# Reading a paratope: mutations against an ATP-binding protein

The target is an ATP-binding protein from Streptosporangiaceae, possibly shown as a single domain. The binder is an antibody Fv, with a heavy chain (H:) and a light chain (L:). Residues without a prefix belong to the target, and numbering runs sequentially along each chain.

Target sequence: MIAFQESWPITGDLPRLRRAVRRYAAAAGLAGQRLERVVLAVHEALANVVEHGGATGTLLLTRTGSDLVIDVTDVRGTLSAAHLPDRPPPRPERLDEGMGLWLIGRLVDAAAVDQRPGCSRIRLRMRLPAAPSAG

Starting binder, heavy then light chain: VH: QVQLVQSGAEVKKPGSSVKVSCKVSGGTFKFDTINWVRQAPGQGLEWMGRIIASNGRTNYAQKFQGRVTITADESTSTAYMELSSLRSEDTAVYYCARGNIGKPMDIWGQGTMVTVSS VL: DIQMTQSPSSLSASVGDRVTITCQASQDINNFLNWYQHKPGKAPNLLISDASTLQTGVPSRFSGSGSGTHFTFTISSLQPEDIATYYCQHPGPRPPLTFGQGTKLEIK

Computed backbone of the complex, before any changes:
Amino acid sequence: MIAFQESWPITGDLPRLRRAVRRYAAAAGLAGQRLERVVLAVHEALANVVEHGGATGTLLLTRTGSDLVIDVTDVRGTLSAAHLPDRPPPRPERLDEGMGLWLIGRLVDAAAVDQRPGCSRIRLRMRLPAAPSAG
Amino acid sequence: QVQLVQSGAEVKKPGSSVKVSCKVSGGTFKFDTINWVRQAPGQGLEWMGRIIASNGRTNYAQKFQGRVTITADESTSTAYMELSSLRSEDTAVYYCARGNIGKPMDIWGQGTMVTVSS
Amino acid sequence: DIQMTQSPSSLSASVGDRVTITCQASQDINNFLNWYQHKPGKAPNLLISDASTLQTGVPSRFSGSGSGTHFTFTISSLQPEDIATYYCQHPGPRPPLTFGQGTKLEIK
């Protein structure tokens, strides 16, 4: 009952964006701890864009037959785990896999970062439960 | 099913280099961190380094810094490990192993025997 | 860098025995510790993640426990197919991804 794909502009209204993610992920079949984990992971990615990316970009929610895919794109290309607040101080030169990105990766089934001029993207994937049986 | 298939065994002379390939099939290469781990005869497992496939960033164990280069080719879903200035103590089985960011190394290649003989 | 020290380095036991292997980290690593089985002629196999989480398909006779700096791996009833070298490994969050020296397990 959810759209194959749903797009949101990233703004500083993070609670609204989190509600959109929660609603979409729940409708796709995520529940319990897995639902809370994906919402938290997306929050960490969104906060990074808002705090360091100039609050511009796109939150894209996509449902395939077996996966929920969430793309957090920063159109200015500045997404970085090193900019996450209240984390331990940055250490030398592993920052895109550092505390924030590593934490995101532990929360979801898979995470990837794709950076190019004018665009940074964090892609999150959660496997969806198989189509429910009548049980 | 994700599978990691490595290139075949190699015999090398001291001072030369070796480049071992690791092809990932059955998954999405962009989500992978490819690690390289070796085992010399009579020794334990030794982590050498890794590459994050999505952005090409690498980390190397200090012991290998300056001699190891890990690369990835997204178009062929293949990671490579090149070890230069080979010595007899580099004789080992070299494994690639994948884990997504934040995840353990749960899928391993079959191993590549590299023999360095003088 | 974080060092991982396993004990014992080798162990001989009979089928049906309870086997215990320990791993000590040089610093507090919370529960970020994995256990691998490495059988002759095969690739290493992940058995346990995060100190105590059994991987899918791993027999229930395998278990792990601990946090901080001291970790324990147990086989409750040793089977012939358990002949292997067992490694603890700290996965991060930061490199290096250190392995212990290994514990070679043999059956009497």

The site begins at the end of a helix (Leu101, Trp102, Gly105, Arg106), passes through a loop at Val108 and continues along a strand from Asp109 to Arg116. A neighbouring strand adds Arg121, Arg123 and Arg125. It therefore combines a small, greasy patch, Ala110 to Ala112, with many arginines and a few acids.

In the starting model, H:Phe31 lies on the alanines, Arg123 and Arg125. H:Lys30 pairs with Asp114, and H:Lys103 hydrogen-bonds to the backbone of Gly105 and Val108. H:Ser54 does the same with the backbone of Val113, while H:Asn55 and H:Arg57 reach Asp96. On the light chain, L:Asp50 pairs with Arg106, and L:Phe32 and L:Pro93 rest on Trp102.

Structures and outcomes here are all computed from models and interface scores; nothing was measured at the bench.

## Valine at H:Asn100 and H:Ile101, serine at L:Gly92

How would you rate valine in place of H:Asn100 and H:Ile101 (both CDR-H3), with serine in place of L:Gly92 (CDR-L3): positive, negative or null for affinity?

Result: Negative, most likely; predicted binding is worse, and the starting design remains the parent. H:Asn100 had touched Ala110 and hydrogen-bonded to the backbone of Ala111, while H:Ile101 sat on Leu101. Valine cannot make asparagine's side-chain hydrogen bond, which may contribute. The variant's own contacts are not modelled reliably, and the three mutations cannot be separated.

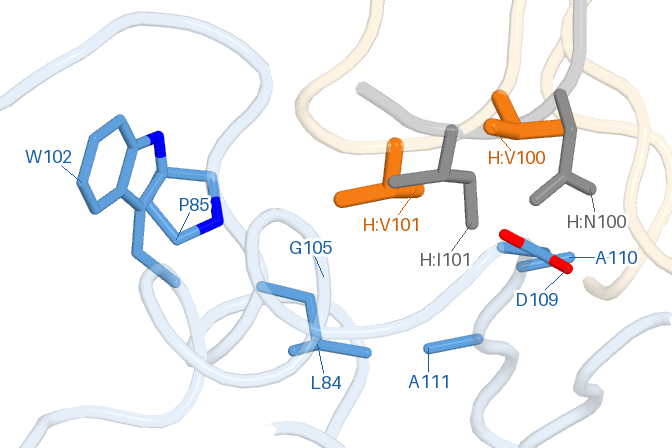
Valine in place of H:Asn100 and H:Ile101, near Leu84, Pro85, Trp102, Gly105 and Asp109 to Ala111, with old side chains gray, new ones orange and target residues blue. The close-ups each come from a single predicted structure, whose polar contacts are dashed; the text follows the consensus of the predictions, so the two can differ.

## Glutamate at H:Lys30

Does predicted binding get worse or better with glutamate in place of H:Lys30, in CDR-H1?

Result: Better, most likely, and by a large margin; this variant becomes the parent. The lysine's salt bridge with Asp114 disappears, and the glutamate pairs with Arg121 and Arg123 instead. A negative charge probably suits this arginine-rich corner better than a positive one. The gain comes even though H:Asn100 loses its packing on Ala110.

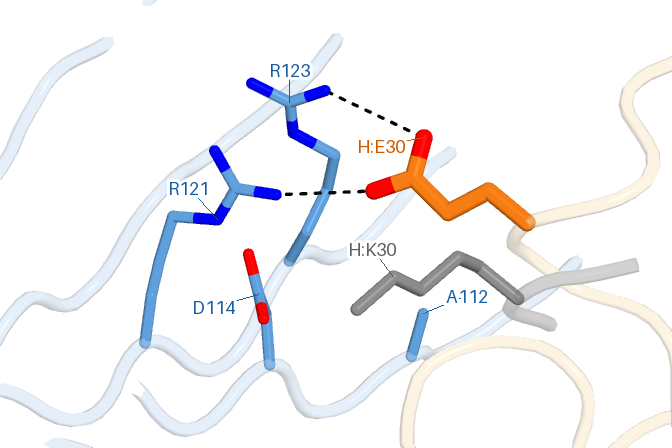
Glutamate in place of H:Lys30, with Ala112, Asp114, Arg121 and Arg123.

## Isoleucine at H:Phe31

Is isoleucine in place of H:Phe31, in CDR-H1, an improvement over the parent?

Result: No, it's a step backward, and a large one by prediction; the parent stays. Phenylalanine covers Ala110, Ala111, Ala112, Arg123 and Arg125, and isoleucine keeps all of these but Ala111. H:Ile101 also loses Leu101, though H:Asn100 regains Ala110 and the backbone of H:Gly102 hydrogen-bonds to Arg106. The likely cost is the aromatic ring, whose flat face suits both alanines and arginines.

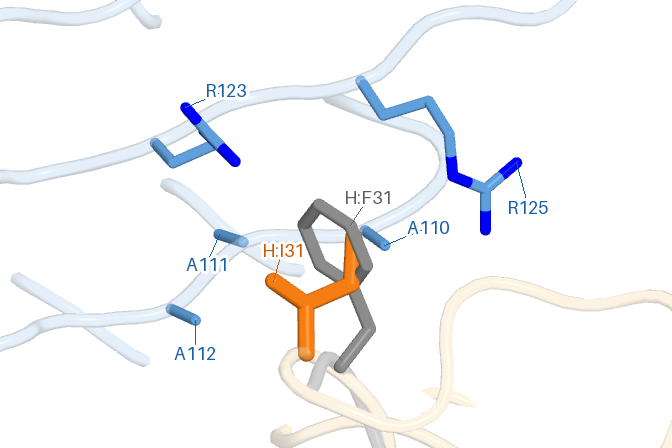
Isoleucine in place of H:Phe31, with Ala110, Ala111, Ala112, Arg123 and Arg125.

## Methionine at H:Phe31

Methionine is longer and more flexible than isoleucine. Would you rate it in place of H:Phe31 as positive, negative or null?

Result: Negative, most likely, with predicted binding far worse; the parent is unchanged. Methionine touches the same five target residues as phenylalanine, so the contact list alone does not explain the drop. Losing the aromatic ring remains a plausible reason.

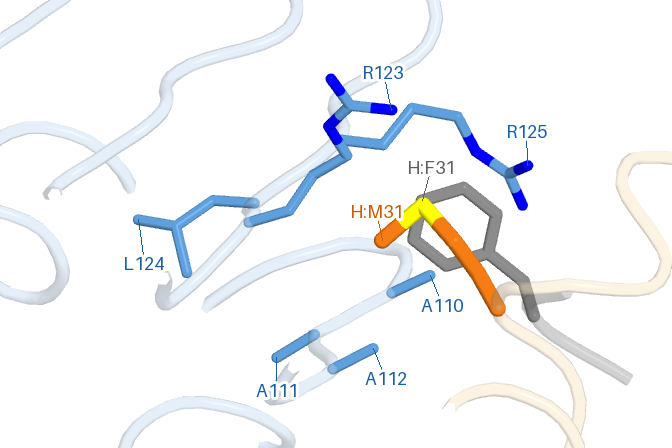
Methionine in place of H:Phe31, with Ala110, Ala111, Ala112, Arg123, Leu124 and Arg125.

## Threonine at H:Phe31, tyrosine at H:Gly102, proline at L:Gly92

What happens to predicted binding with threonine in place of H:Phe31, tyrosine in place of H:Gly102 (CDR-H3) and proline in place of L:Gly92 (CDR-L3): worse or better?

Result: Worse, most likely, and by a lot; the parent stays. H:Phe31 gives up its broad contact for a small, partly polar side chain, a probable part of the loss. The two glycines had only grazed the target, H:Gly102 near Trp102, Gly105 and Arg106, and L:Gly92 near Trp102. With no dependable model of the variant, the shares cannot be assigned.

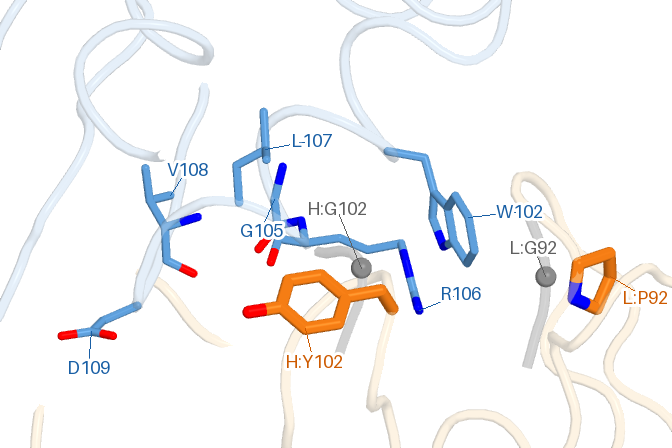
Tyrosine in place of H:Gly102 and proline in place of L:Gly92, laid onto the earlier pose near Trp102 and Gly105 to Asp109.

## Leucine at H:Phe31, tyrosine at H:Ser54, leucine at L:Phe32

Is the variant with leucine in place of H:Phe31, tyrosine in place of H:Ser54 (CDR-H2) and leucine in place of L:Phe32 (CDR-L1) an improvement?

Result: No, it's a step backward, again a large one by prediction, and the parent holds. Before the change, H:Ser54 hydrogen-bonded to the backbone of Val113, and L:Phe32 rested on Trp102 and Arg106. Leucine at H:31 again removes the ring, which may matter most, but this trio does not isolate it and its new contacts are uncertain.

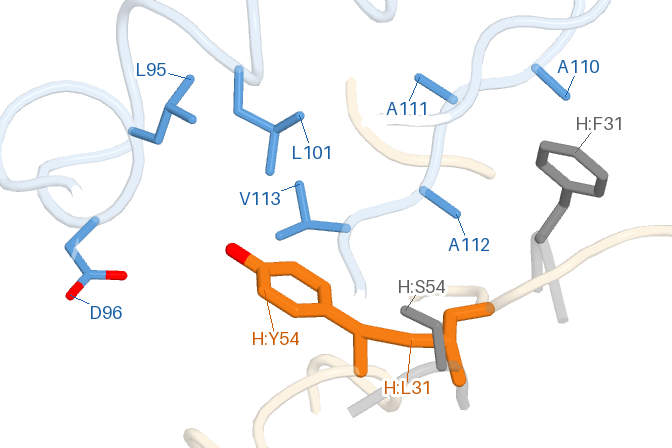
Leucine in place of H:Phe31 and tyrosine in place of H:Ser54, with Leu95, Asp96, Leu101 and Ala110 to Val113.

## Phenylalanine at L:Pro91

How would you rate phenylalanine in place of L:Pro91, in CDR-L3?

Result: Positive, most likely; predicted binding improves, and the new parent carries both H:Glu30 and L:Phe91. The contacts do not explain why. Proline only brushed Trp102, phenylalanine does no more, and L:Phe32 even loses its packing on Arg106.

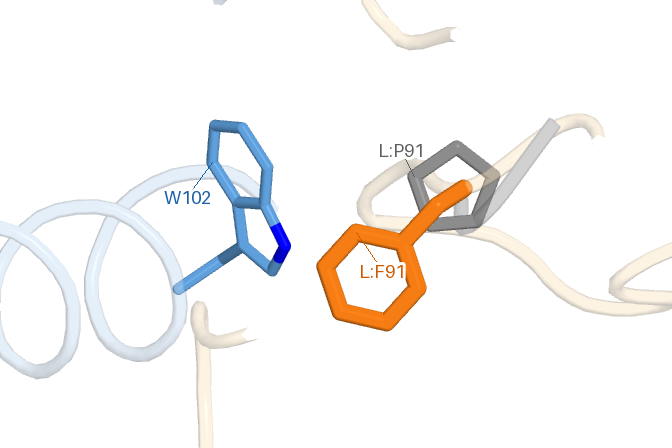
Phenylalanine in place of L:Pro91, with the old binder laid onto the new pose beside Trp102.

## Proline at H:Gly102

Can you tell whether binding is predicted to get worse or better with proline in place of H:Gly102, in CDR-H3?

Result: Worse, most likely, and far worse; the parent stays. In the parent, the backbone of H:Gly102 hydrogen-bonds to Arg106. Proline is much more rigid than glycine, so it probably disturbs the loop shape behind that bond, although the variant's pose is too uncertain to confirm this.

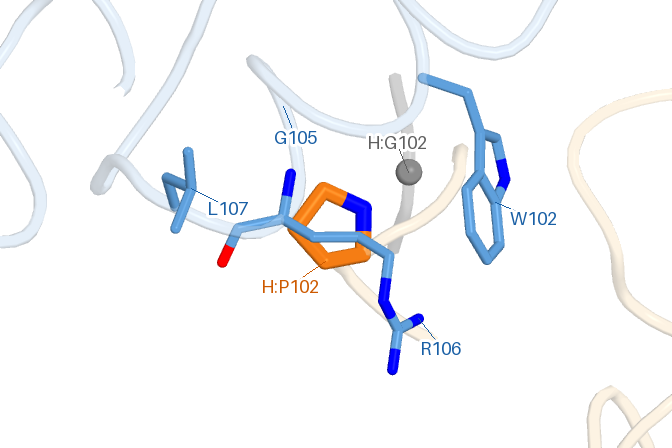
Proline in place of H:Gly102, laid onto the earlier pose with Trp102, Gly105, Arg106 and Leu107.

## Serine at H:Gly102, isoleucine at L:Phe91 and L:Pro93

Does serine in place of H:Gly102, together with isoleucine in place of L:Phe91 and L:Pro93 (both CDR-L3), improve on the parent?

Result: No, it's a step backward, with predicted binding far worse; the parent is kept. The changes affect the H:Gly102 bond to Arg106, the light touch of L:Phe91 on Trp102, and the packing of L:Pro93 on Met99 and Trp102. Any of these could be responsible, and the variant's contacts cannot be read with confidence.

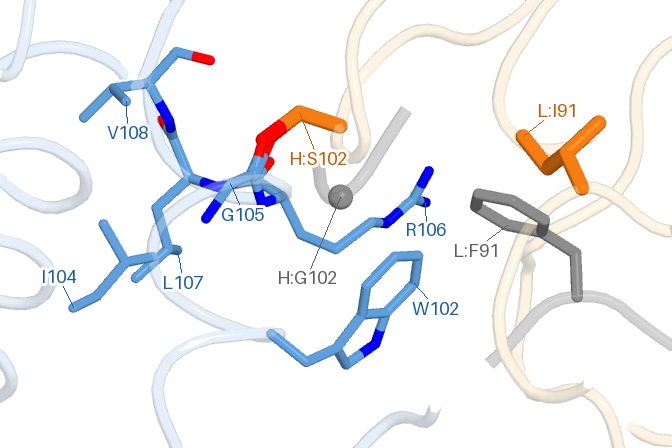
Serine in place of H:Gly102 and isoleucine in place of L:Phe91, with Trp102 and Ile104 to Val108.

## Valine at H:Ile101, glutamate at H:Lys103, tryptophan at L:Arg94

Rate this trio for affinity: valine in place of H:Ile101, glutamate in place of H:Lys103 (both CDR-H3) and tryptophan in place of L:Arg94 (CDR-L3).

Result: Negative, most likely, and strongly so by prediction; the parent stays. H:Lys103 had hydrogen-bonded to the backbone of Gly105 and Val108 while lying against Asp109. Glutamate would put a negative charge near that aspartate, a likely penalty. H:Ile101 had packed on Leu101, and L:Arg94 had only grazed Pro92 and Arg94. The trio leaves their shares unresolved.

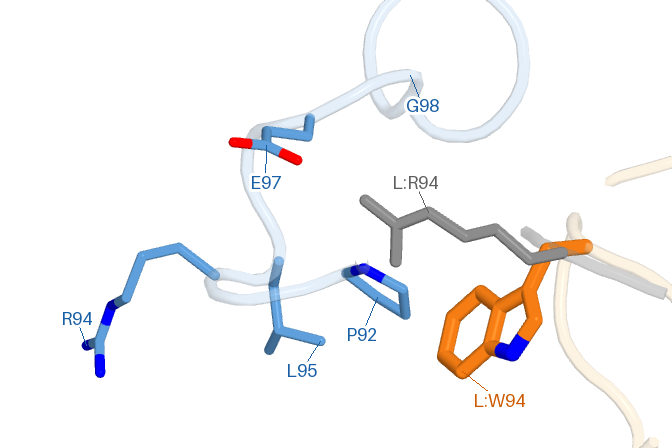
Tryptophan in place of L:Arg94, laid onto the earlier pose with Pro92, Arg94, Leu95, Glu97 and Gly98.

## Isoleucine at H:Phe31, with L:Phe91 present

The parent has changed since isoleucine was first tried in place of H:Phe31. Is predicted binding now worse or better with it?

Result: Worse, most likely, and again by a large margin; the parent keeps phenylalanine. This time isoleucine reaches all five residues that phenylalanine touched. The pose shifts, H:Ile101 gains Trp102, and H:Glu30 loses its packing on Ala112. As with methionine, matching contacts do not make up the difference, which fits a role for the ring.

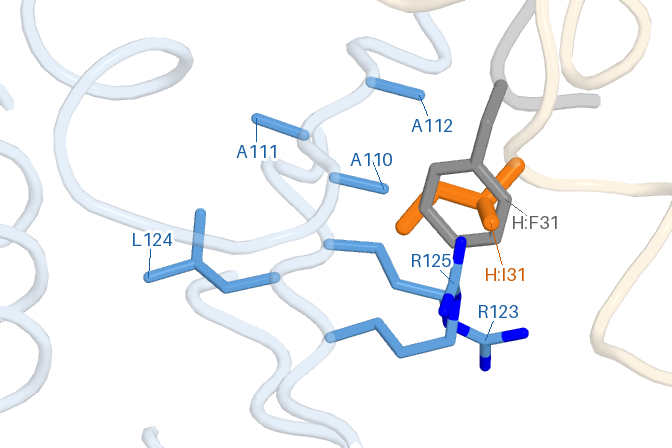
Isoleucine in place of H:Phe31 in the later parent, with Ala110, Ala111, Ala112, Arg123, Leu124 and Arg125.

## Valine at L:Gly92

Is valine in place of L:Gly92, in CDR-L3, an improvement over the parent?

Result: No, it's on par by prediction, so the parent is unchanged. Glycine barely met Trp102, and valine makes no lasting contact. Elsewhere, L:Phe32 regains Arg106 while H:Glu30 loses Ala112. This position appears to carry little of the interface.

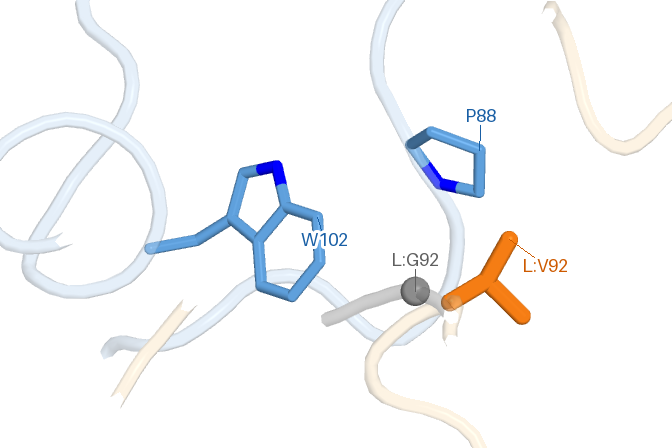
Valine in place of L:Gly92, with the old binder laid onto the new pose near Pro88 and Trp102.

## Aspartate at H:Glu30, threonine at H:Ile52, leucine at H:Met105

How would you rate aspartate in place of H:Glu30 (CDR-H1), threonine in place of H:Ile52 (CDR-H2) and leucine in place of H:Met105 (CDR-H3)?

Result: Negative, most likely; predicted binding is worse, and the parent stays. Glutamate's salt bridges with Arg121 and Arg123 are gone, and aspartate only skims Ala112 and Arg123. Its shorter side chain may not reach far enough. The pose also shifts, costing H:Thr28 its hydrogen bond to Arg125. H:Ile52 and H:Met105 had no steady target contact, but their effects are not isolated.

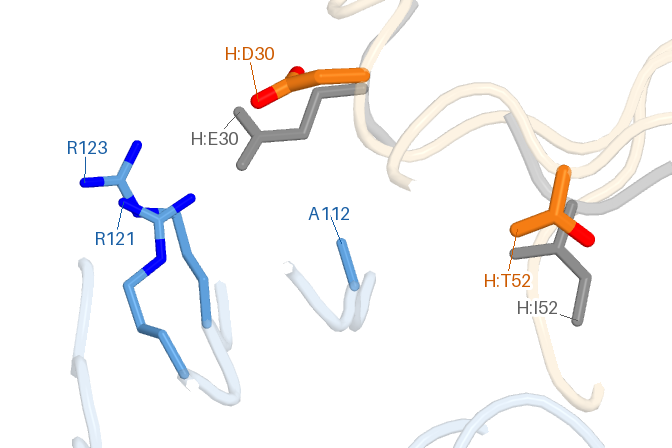
Aspartate in place of H:Glu30 and threonine in place of H:Ile52, with Ala112, Arg121 and Arg123.

## Aspartate at H:Thr28, glutamine at H:Ile52, phenylalanine at H:Ser54

Is predicted binding worse or better with aspartate in place of H:Thr28 (CDR-H1), plus glutamine in place of H:Ile52 and phenylalanine in place of H:Ser54 (both CDR-H2)?

Result: Worse, most likely, so the parent stays. Aspartate turns the H:Thr28 hydrogen bond to Arg125 into a salt bridge, yet the variant as a whole loses. Phenylalanine packs on Ala112 and Val113 but cannot make serine's side-chain hydrogen bond to the Val113 backbone, a possible reason. Glutamine, like H:Ile52, finds no steady contact.

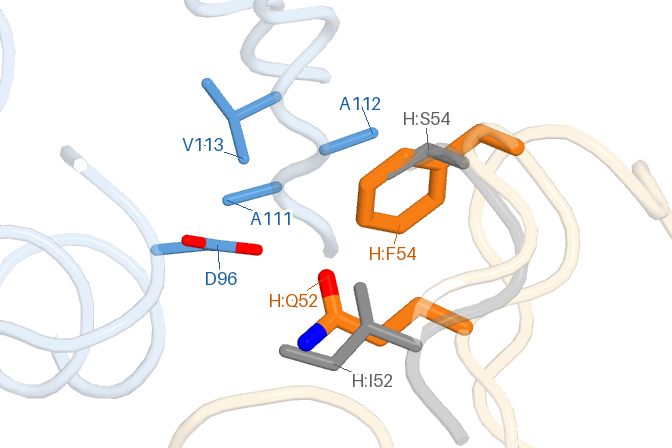
Phenylalanine in place of H:Ser54 and glutamine in place of H:Ile52, with Asp96, Ala111, Ala112 and Val113.

## Leucine at H:Asn100, serine at L:Asn30, leucine at L:Phe32

Is the variant with leucine in place of H:Asn100 (CDR-H3), serine in place of L:Asn30 and leucine in place of L:Phe32 (both CDR-L1) an improvement over the parent?

Result: Yes, an improvement by prediction, and all three mutations are carried forward. H:Leu100 lightly touches Asp109 and Ala110, where asparagine grazed only Asp109. L:Leu32 keeps the packing on Trp102, and L:Ser30 gives up a faint contact with Leu95. A greasy side chain near Ala110 may help, but the credit belongs to the trio.

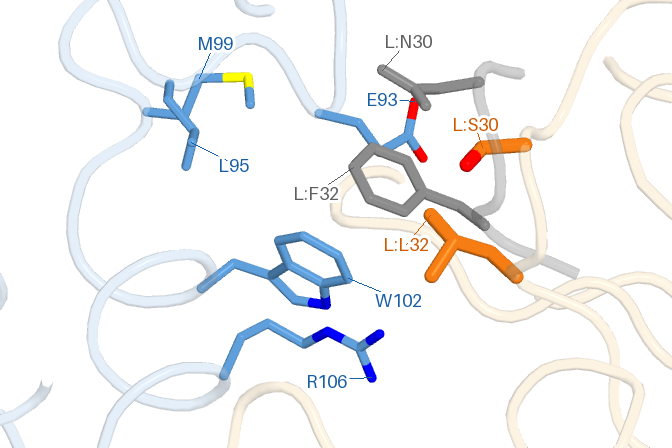
Leucine in place of L:Phe32 and serine in place of L:Asn30, with Glu93, Leu95, Met99, Trp102 and Arg106.

## The best design

The last parent is the overall best, predicted to bind far better than the start. It carries H:Glu30, H:Leu100, L:Ser30, L:Leu32 and L:Phe91.

Final binder, heavy then light chain: VH: QVQLVQSGAEVKKPGSSVKVSCKVSGGTFEFDTINWVRQAPGQGLEWMGRIIASNGRTNYAQKFQGRVTITADESTSTAYMELSSLRSEDTAVYYCARGLIGKPMDIWGQGTMVTVSS VL: DIQMTQSPSSLSASVGDRVTITCQASQDISNLLNWYQHKPGKAPNLLISDASTLQTGVPSRFSGSGSGTHFTFTISSLQPEDIATYYCQHFGPRPPLTFGQGTKLEIK

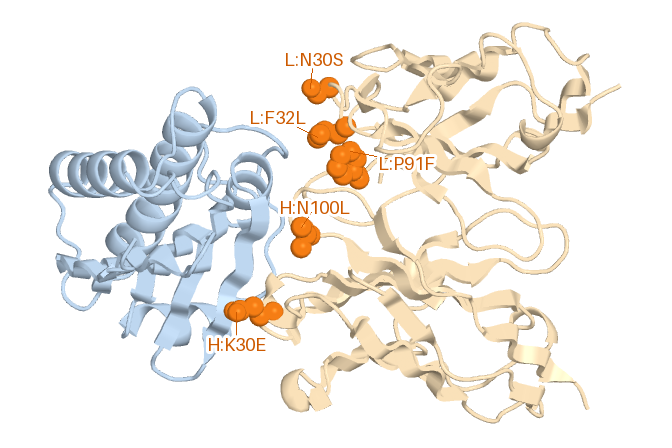
The whole final complex, with the target pale blue, the binder pale orange and the side chains that differ from the start shown as orange spheres.

## What this target wants from a binder

The predictions favor a CDR-H1 that pairs an acid with an aromatic ring. At H:30, glutamate suits Arg121 and Arg123 far better than lysine; aspartate lost those salt bridges, though in a mixed variant. At H:31, phenylalanine is the clearest requirement. Isoleucine and methionine each fail alone, even with nearly all or all of its contacts kept, and threonine and leucine appear only in losing groups.

In CDR-H3, they favor glycine at H:102, where proline alone is costly and tyrosine and serine sit in losing groups. Lysine at H:103 looks worth keeping for the Gly105 and Val108 backbone, as does isoleucine at H:101 against Leu101, though neither was tested alone. H:100 is less settled: leucine belongs to a winning trio, valine to a losing one.

In CDR-H2, a small polar serine at H:54 looks preferable to a bulky aromatic, again only from grouped mutations. On the light chain, phenylalanine at L:91 helps by itself, leucine at L:32 can still cover Trp102, and L:92 tolerates valine. L:Asp50, paired with Arg106, was never varied, so keeping it is simply the cautious choice.

Above all, the predictions advise against trading away the H:31 ring, stiffening H:102 with proline, or placing a positive charge at H:30.